The target is a SnoaL-like domain-containing protein from Betaproteobacteria. Its binding site combines aromatic and charged side chains from several strands with neighbouring helices and loops. The binder is a helical minibinder of 82 residues. All structures and outcomes here are computed, not measured.

Target sequence: MTISQAGADNWLRNYGKAWEEAAPQRAGELFTEDCRYYETPFSEPEIGRDGVAKYWQAVPDSQSDVVFQHMVLAVQGQTVIAHWSASFTRLPSGNHVRLDGVFVLEFTDAGLCSSLREWWHREETPPK

Starting binder: SEEEEVLEERRELVKELYEFMDKHNVPEEQREEIERLIEKTDAESLVEVLRPFLKAAREGKYSPERLVRILIVDLRVAQGYR

The predicted pose of the binder on its target:
């Protein structure tokens, strides 16, 4: 089964909306019950929808003015590679954060993500 | 020296953090996580995380529970999370 490029694009749009709208539960709903979410390659993944939502609590707690952008680079079977970027204000410091990275996503036939791996660069600068 | 000044500020900020956590009865699981993260964080990075945290705590703008969650995030960011 192959996820379509439009399906992958829609999923990433929903991921971005969840981030921009500070909605940890909606982010979790994009994933399978047993998903693995690898925010960094060096630590244990967040597990399942509840693990993702718990991890995403940082968004409403510590981020404002989130902007997310993406581009699907490749689709092969149920694997998607996407470029993404985000910016936001980190609280309470007020620092401006820019992220630029890559997702490698695995999908199920139901269109939910079973594995998210990401690599990124972060630039963080003090408020003016 | 500059190094001695950073280490002294670190000691003062950590003391103030522990007083905050005692005052607000921060759950043991979160205290243990914070202590583990502090141990892994270099003094300069820790000072940069703790200054705005403790400023926000003194200003009372955020609930103690929210501030603790933010602190854990900020310490993880210092460890290489986004």
């Amino acid at each position: 089964m192959t996820i379509s490029q439009a399906g992958a694009d829609n999923w990433l749009r929903n991921y971005g909306k969840a981030w921009e709208e500070a909605a940890p539960q909606r982010a979790g709903e994009l994933f399978t019950e047993d998903c693995r979410y690898y925010e960094t390659p060096f630590s244990e993944p967040e597990i399942g929808r509840d693990g993702v939502a718990k991890y995403w609590q940082a968004v409403p707690d510590s981020q404002s003015d989130v902007v997310f952008q993406h581009m699907v680079l490749a689709v092969q079977g149920q694997t998607v590679i996407a470029h993404w970027s985000a910016s936001f204000t980190r609280l309470p410091s007020g620092n401006h954060v820019r992220l630029d990275g890559v997702f490698v996503l695995e999908f199920t036939d139901a269109g939910l993500c079973s594995s998210l791996r990401e690599w990124w660069h972060r630039e963080e600068t003090p408020p003016k | 020296s500059e190094e001695e000044e950073v280490l002294e500020e670190r000691r003062e900020l950590v003391k103030e953090l522990y007083e905050f956590m005692d005052k607000h009865n921060v759950p043991e699981e979160q205290r243990e996580e914070i202590e583990r993260l502090i141990e892994k964080t270099d003094a300069e990075s820790l000072v940069e995380v703790l200054r705005p945290f403790l400023k926000a705590a003194r200003e009372g703008k955020y609930s103690p529970e929210r501030l603790v969650r933010i602190l854990i995030v900020d310490l993880r960011v210092a460890q290489g999370y986004r």

At the start, the binder's fourth helix lies along target A58, D61, S62 and R90, and its third helix meets the target loop at P92 and S93. Its last two residues, Y81 and R82, sit by target E39. Each trial mutates the baseline, meaning the best design so far.

## Trial 1: R66F and Y81I

With R66F and Y81I, predicted binding deteriorates sharply. In the baseline, R66 on the fourth helix hydrogen-bonds to the backbone of target P60 and D61, while Y81 rests against target E39 and S43. Phenylalanine cannot make those bonds, but the variant has no reliable placement, and neither mutation can be singled out.

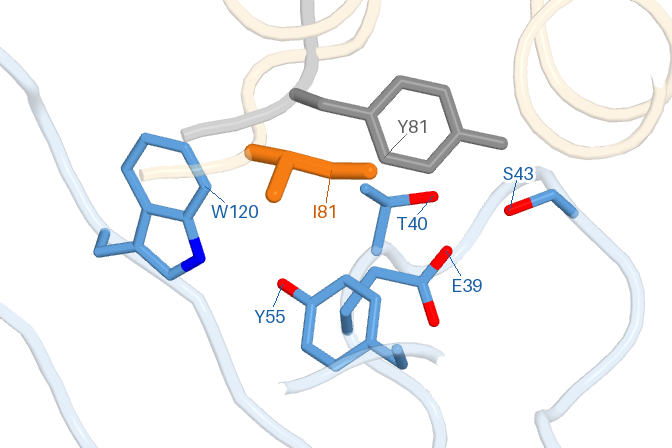
Y81I near target E39, S43 and W120, with the old side chain gray, the new one orange and target residues blue. These views use one predicted model apiece and draw its polar contacts as dashes; a bond that most other predictions lack is treated as absent in the text.

## Trial 2: I70N and R82V

Versus the baseline, I70N with R82V is predicted to bind far worse. Binder I70 normally lies against target D61 and S62. Binder R82 forms a salt bridge with target E118, hydrogen-bonds to target Y37 and presses against target E39, L99 and W120. Valine lacks that reach and charge, a plausible cost, although the new arrangement is uncertain.

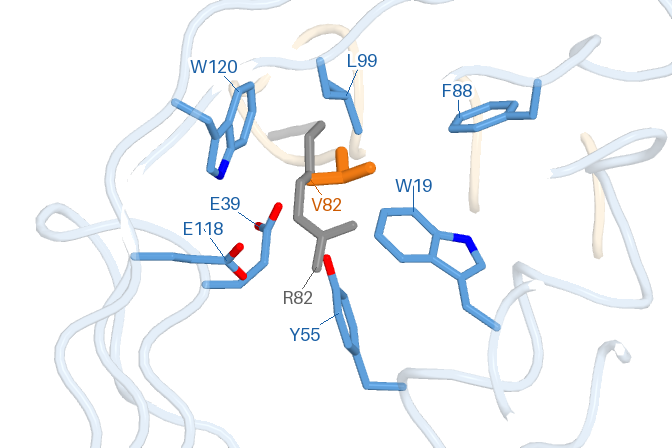
R82V among target W19, E39, L99, E118 and W120.

## Trial 3: D74N and V77P

The D74N and V77P variant's computed affinity falls steeply. Binder position 74 only grazes the target before and after, whereas position 77 loses its contact with target R90. Binder Y62 and R66 also lose packing contacts. Proline may distort the fourth helix, though D74N could contribute.

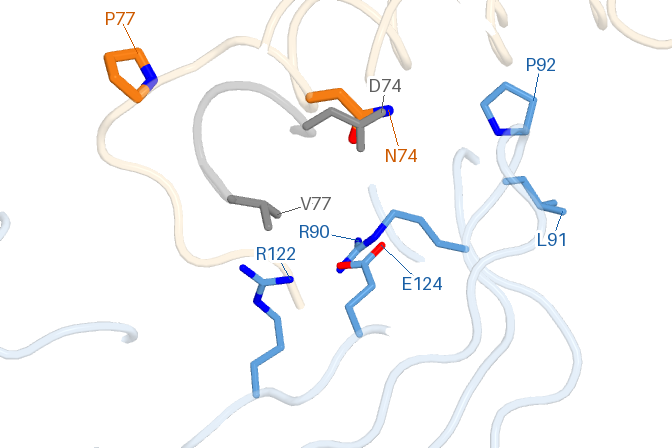
D74N and V77P beside target R90, L91, P92 and R122.

## Trial 4: Y81Q and R82S

After Y81Q and R82S, modelled binding moves downward. Binder Q81 finds no stable partner. S82 hydrogen-bonds to target E39 and touches target W120, but the links to target Y37 and E118 are gone. Binder V73 leaves target A58, and V77 shifts from target R90 to R122, suggesting that changes at the tail also affect the helix.

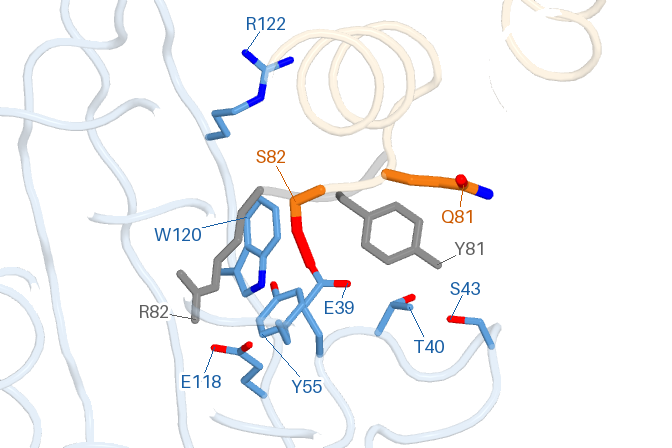
Y81Q and R82S near target E39, S43, E118 and W120.

## Trial 5: V73M and Y81Q

The variant carrying V73M and Y81Q is expected to engage the target less strongly than the baseline. Binder M73 touches target A58, as valine does. Q81 keeps contact with target E39 but loses target S43. The missing ring may matter, though the pairing leaves the cause open.

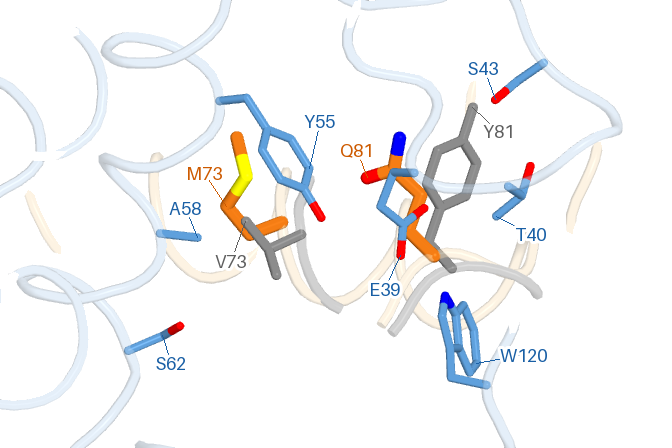
V73M and Y81Q with target E39, S43, A58 and S62.

## Trial 6: I70A and Y81T

When I70A and Y81T enter the baseline, predicted binding declines. Both smaller side chains merely skim the target, and binder R82 no longer packs against target E118. New contacts appear, including binder L67 with target P92 and a hydrogen bond from R82 to target Y55, but apparently do not compensate.

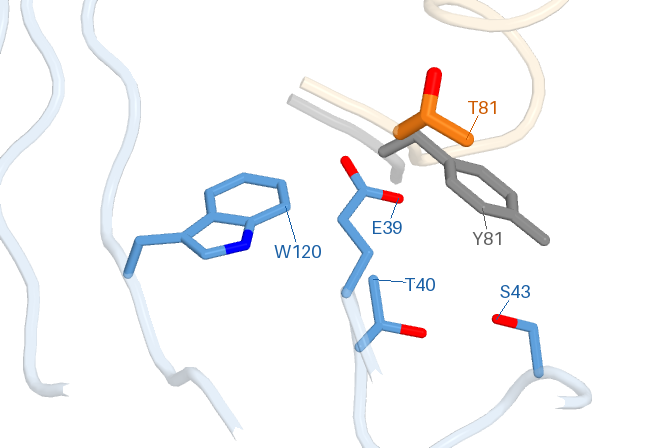
Y81T beside target E39, T40, S43 and W120.

## Trial 7: G80P

With G80P, computed binding deteriorates severely. Binder G80 only brushes target W120, so there is little direct contact to lose, and the variant cannot be placed with confidence. Glycine permits backbone angles that proline forbids, and the tail may need them to position residues 81 and 82.

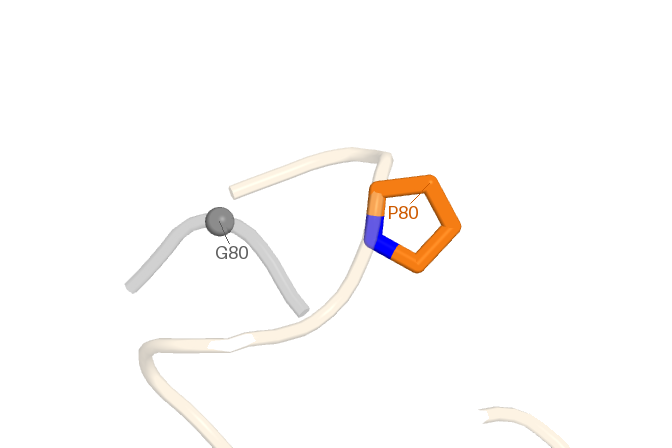
G80P, with the variant laid onto the earlier design's pose.

## Trial 8: Y62Q and R82H

Against the baseline, Y62Q with R82H is predicted to bind much worse. Binder Y62, in a loop, ordinarily leans on target P92. Histidine at 82 is shorter than arginine and mostly neutral, so it is probably a poor partner for target E118. No dependable pose emerges to check this.

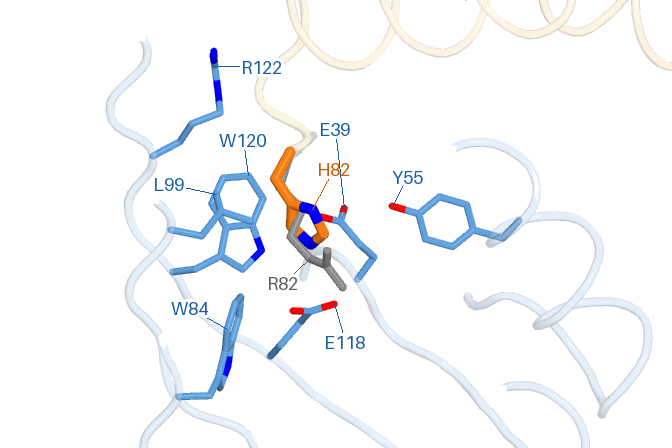
R82H among target E39, W84, L99, E118 and W120.

## Trial 9: I70P

The I70P variant's predicted affinity drops sharply. The isoleucine that meets target D61 and S62 is gone, and the binding geometry becomes uncertain. Proline lacks the backbone hydrogen-bond donor a helix uses, so it probably disturbs the binder's fourth helix.

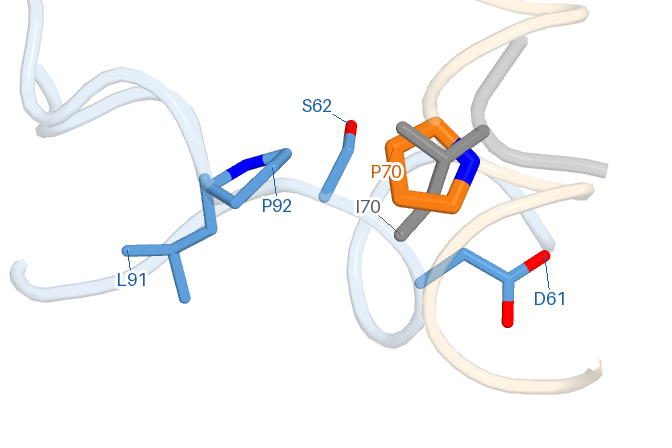
I70P near target D61, S62, L91 and P92.

## Trial 10: F53M

After F53M, modelled binding moves neither up nor down to any clear degree. On the binder's third helix, methionine settles against target P92, which phenylalanine hardly reaches, while binder R69 loses its packing against target D61. The two changes may cancel. The starting design remains the baseline.

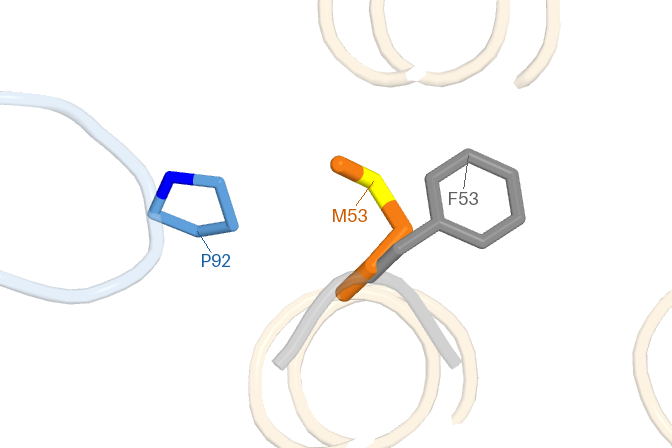
F53M beside target P92.

## Trial 11: I70W and R82N

The I70W and R82N variant is expected to engage the target far less strongly than the baseline. Its placement is unreliable, so explanations are tentative. Tryptophan may crowd target D61 and S62, and short, neutral asparagine cannot reproduce the salt bridge to target E118.

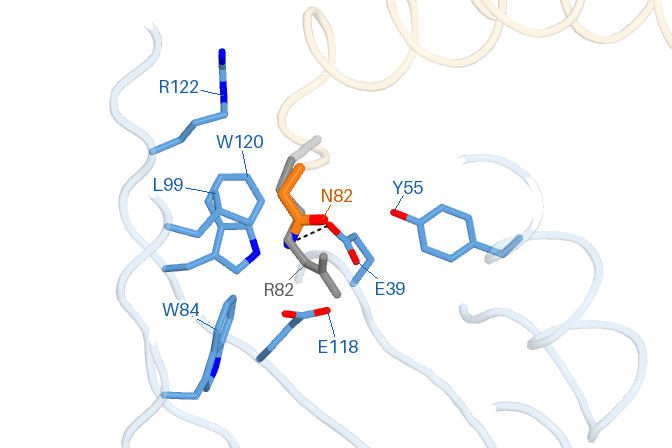
R82N among target E39, L99, E118 and W120.

## Trial 12: G80R and Y81I

When G80R and Y81I are introduced, predicted binding declines steeply. Binder R80 gains a salt bridge with target E39, and I81 lies against target R122 instead of E39 and S43. Meanwhile, binder R82 loses its hydrogen bonds to target Y37 and E39. A new charge pair seems a poor trade for disturbing that network.

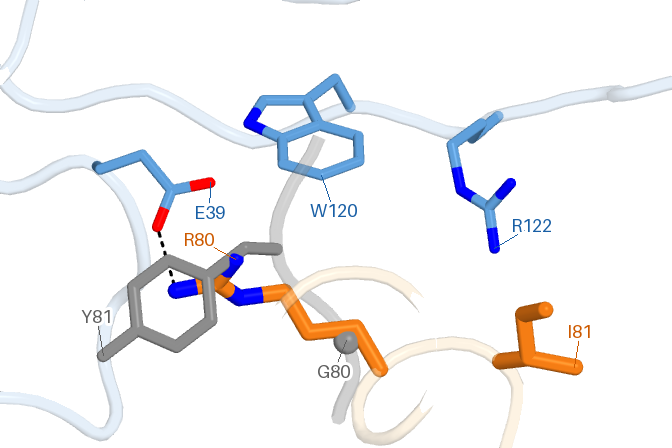
G80R and Y81I near target E39, W120 and R122, with the old binder laid onto the new pose.

## Trial 13: Y81H

With Y81H, predicted binding improves on the baseline. Histidine gives up tyrosine's contact with target S43, but stays against target E39 and adds a hydrogen bond to it. A compact ring with a donor nitrogen plausibly suits this carboxylate. Y81H is carried forward as the new baseline.

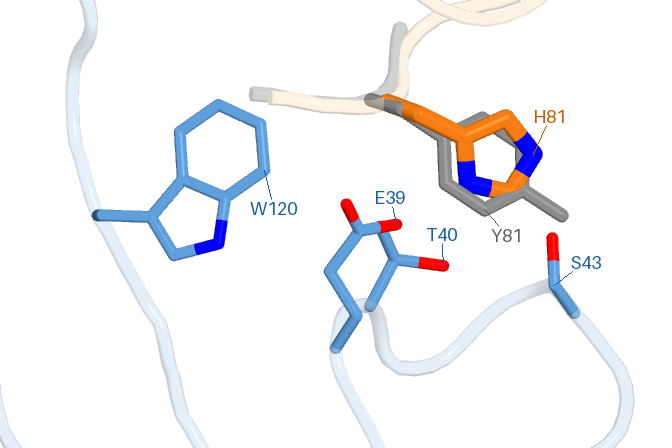
Y81H beside target E39, T40, S43 and W120.

## Trial 14: V73A

Versus this baseline, V73A is modelled to bind about equally well. Alanine scarcely reaches target A58, where valine makes firm contact, so that contact seems to contribute little. Target P92 also exchanges binder Y62 for binder P52 as a partner. The mutation is not kept.

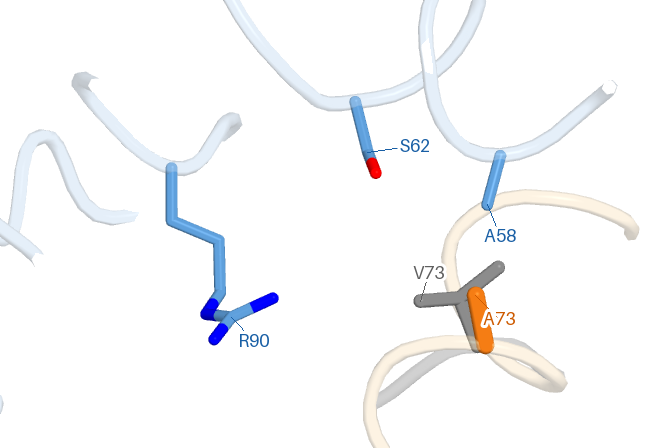
V73A near target A58, S62 and R90.

## Trial 15: Y62L

The Y62L variant's computed affinity decreases. Leucine does not maintain tyrosine's contact with target P92. However, that contact also disappears in trial 14 at no clear cost, so the contacts alone do not explain this result. The baseline keeps Y62.

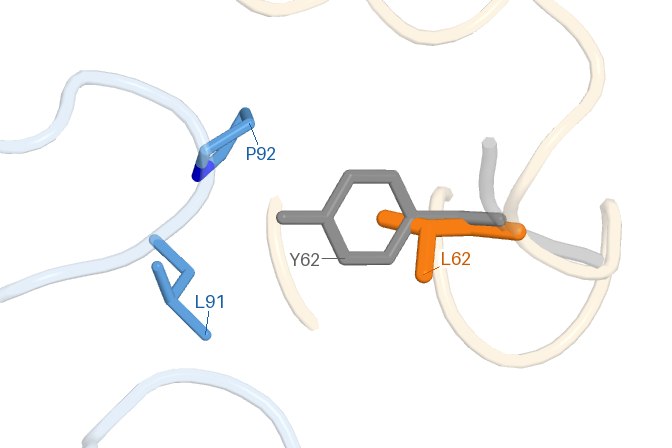
Y62L beside target L91 and P92.

## Trial 16: P52A and I70M

After P52A and I70M, modelled binding moves upward. Binder A52 touches target S93, as proline does. Position 70 switches from the polar target residues D61 and S62 to the nonpolar L91 and P92, a likely better match for flexible, hydrophobic methionine. Binder R66 regains a hydrogen bond to the backbone of target P60, while Y62 leaves target P92. Neither mutation is tested alone, and both join Y81H in the baseline.

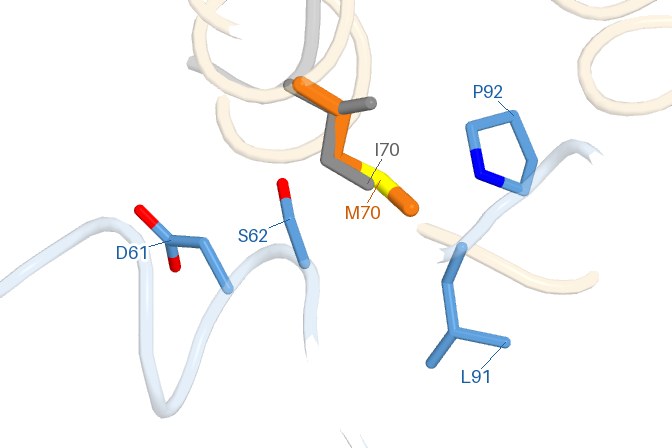
I70M with target D61, S62, L91 and P92.

## Trial 17: R69E and R82Y

The R69E and R82Y variant is predicted to engage the target far more weakly than the baseline. At binder position 69, a salt bridge with target D61 gives way to two adjacent negative charges. Y82 fits against target W19, W84, L99 and W120 and hydrogen-bonds to target E118, but lacks arginine's salt bridge and its bonds to target Y15 and Y37. Added aromatic packing apparently cannot offset the combined losses.

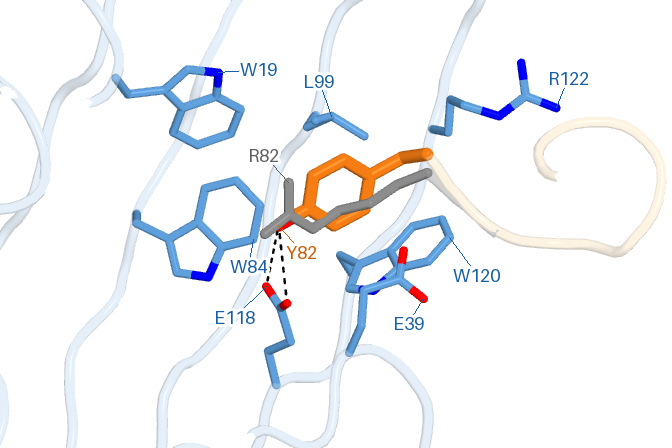
R82Y among target W19, W84, L99, E118 and W120.

## Trial 18: R66K

When R66K is introduced into the baseline, computed binding declines. Lysine keeps the positive charge and still touches target D61, but the hydrogen bonds to the backbone of target P60 and D61 vanish. Binder A52 also leaves target S93. Arginine's branched set of donors seems to matter beyond its charge, and R66 stays.

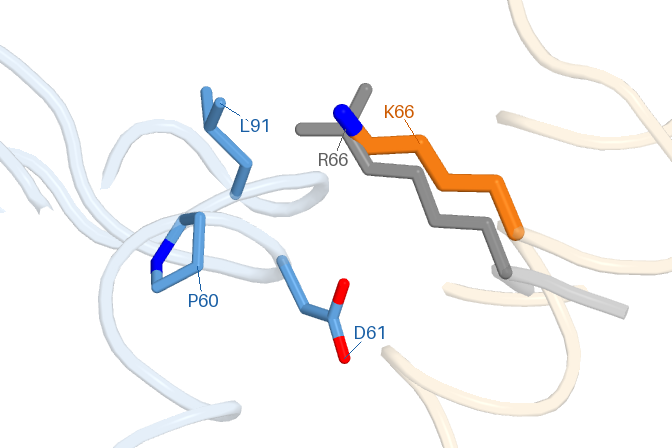
R66K near target P60, D61 and L91.

## Trial 19: A52Q and V73H

With A52Q and V73H, predicted binding is essentially unchanged. Binder Q52 still meets target S93, and H73 keeps target A58 while adding a hydrogen bond to target D61. Binder R82 gains contacts with target W19 and Y55, but R66 loses its packing against target D61. Extra contacts need not bring a net gain, and neither mutation is retained.

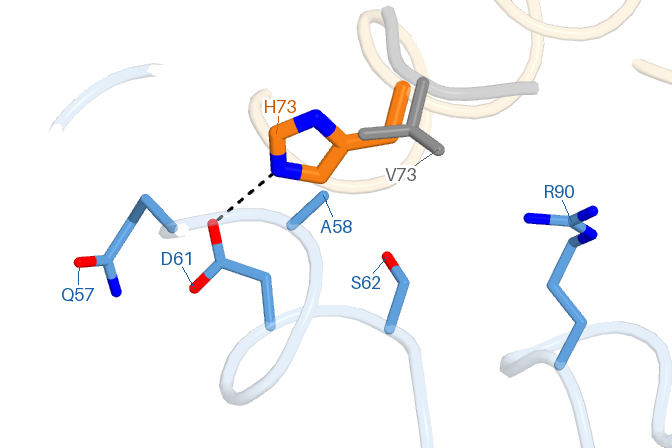
V73H beside target Q57, A58, D61 and S62.

## The final design

The best design comes from trial 16 and carries P52A, I70M and Y81H. It is predicted to bind far better than the starting design, and its interface is modelled with confidence.

Final binder: SEEEEVLEERRELVKELYEFMDKHNVPEEQREEIERLIEKTDAESLVEVLRAFLKAAREGKYSPERLVRMLIVDLRVAQGHR

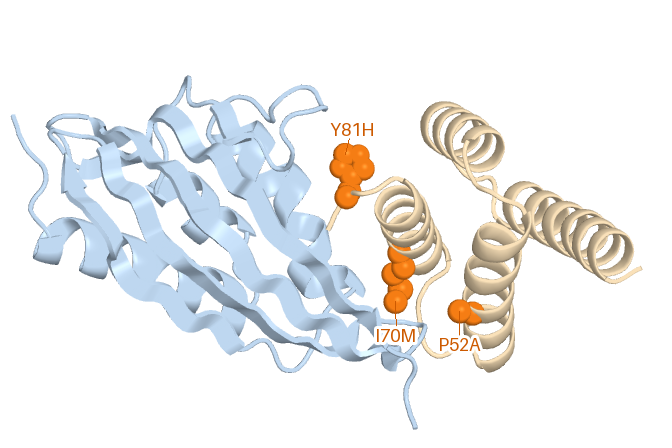
The whole final complex, with the target pale blue, the binder pale orange and the side chains that differ from the start as orange spheres.

## What this target wants

At the binder's tail, the predictions favor arginine at 82. Its side chain pairs with target E118 and hydrogen-bonds to target Y15 and Y37, while its backbone bonds to target E39 and R90. Every replacement fares worse, though each comes with a second mutation. Beside it, they favor histidine at 81 to bond with target E39, and glycine over proline at 80.

Along the fourth helix, they favor arginine at 66 for the target backbone and, less certainly, a positive charge at 69 for target D61. Methionine at 70, tested only together with alanine at 52, supplies a flexible nonpolar contact with target L91 and P92, and valine at 77 rests against target R90 and R122. Binder positions 52, 53 and 73 appear more tolerant, while tyrosine is preferred to leucine at 62.

The predictions argue against proline in the fourth helix, a negative charge facing target D61, and tail mutations that disturb the hydrogen bonds of binder R82.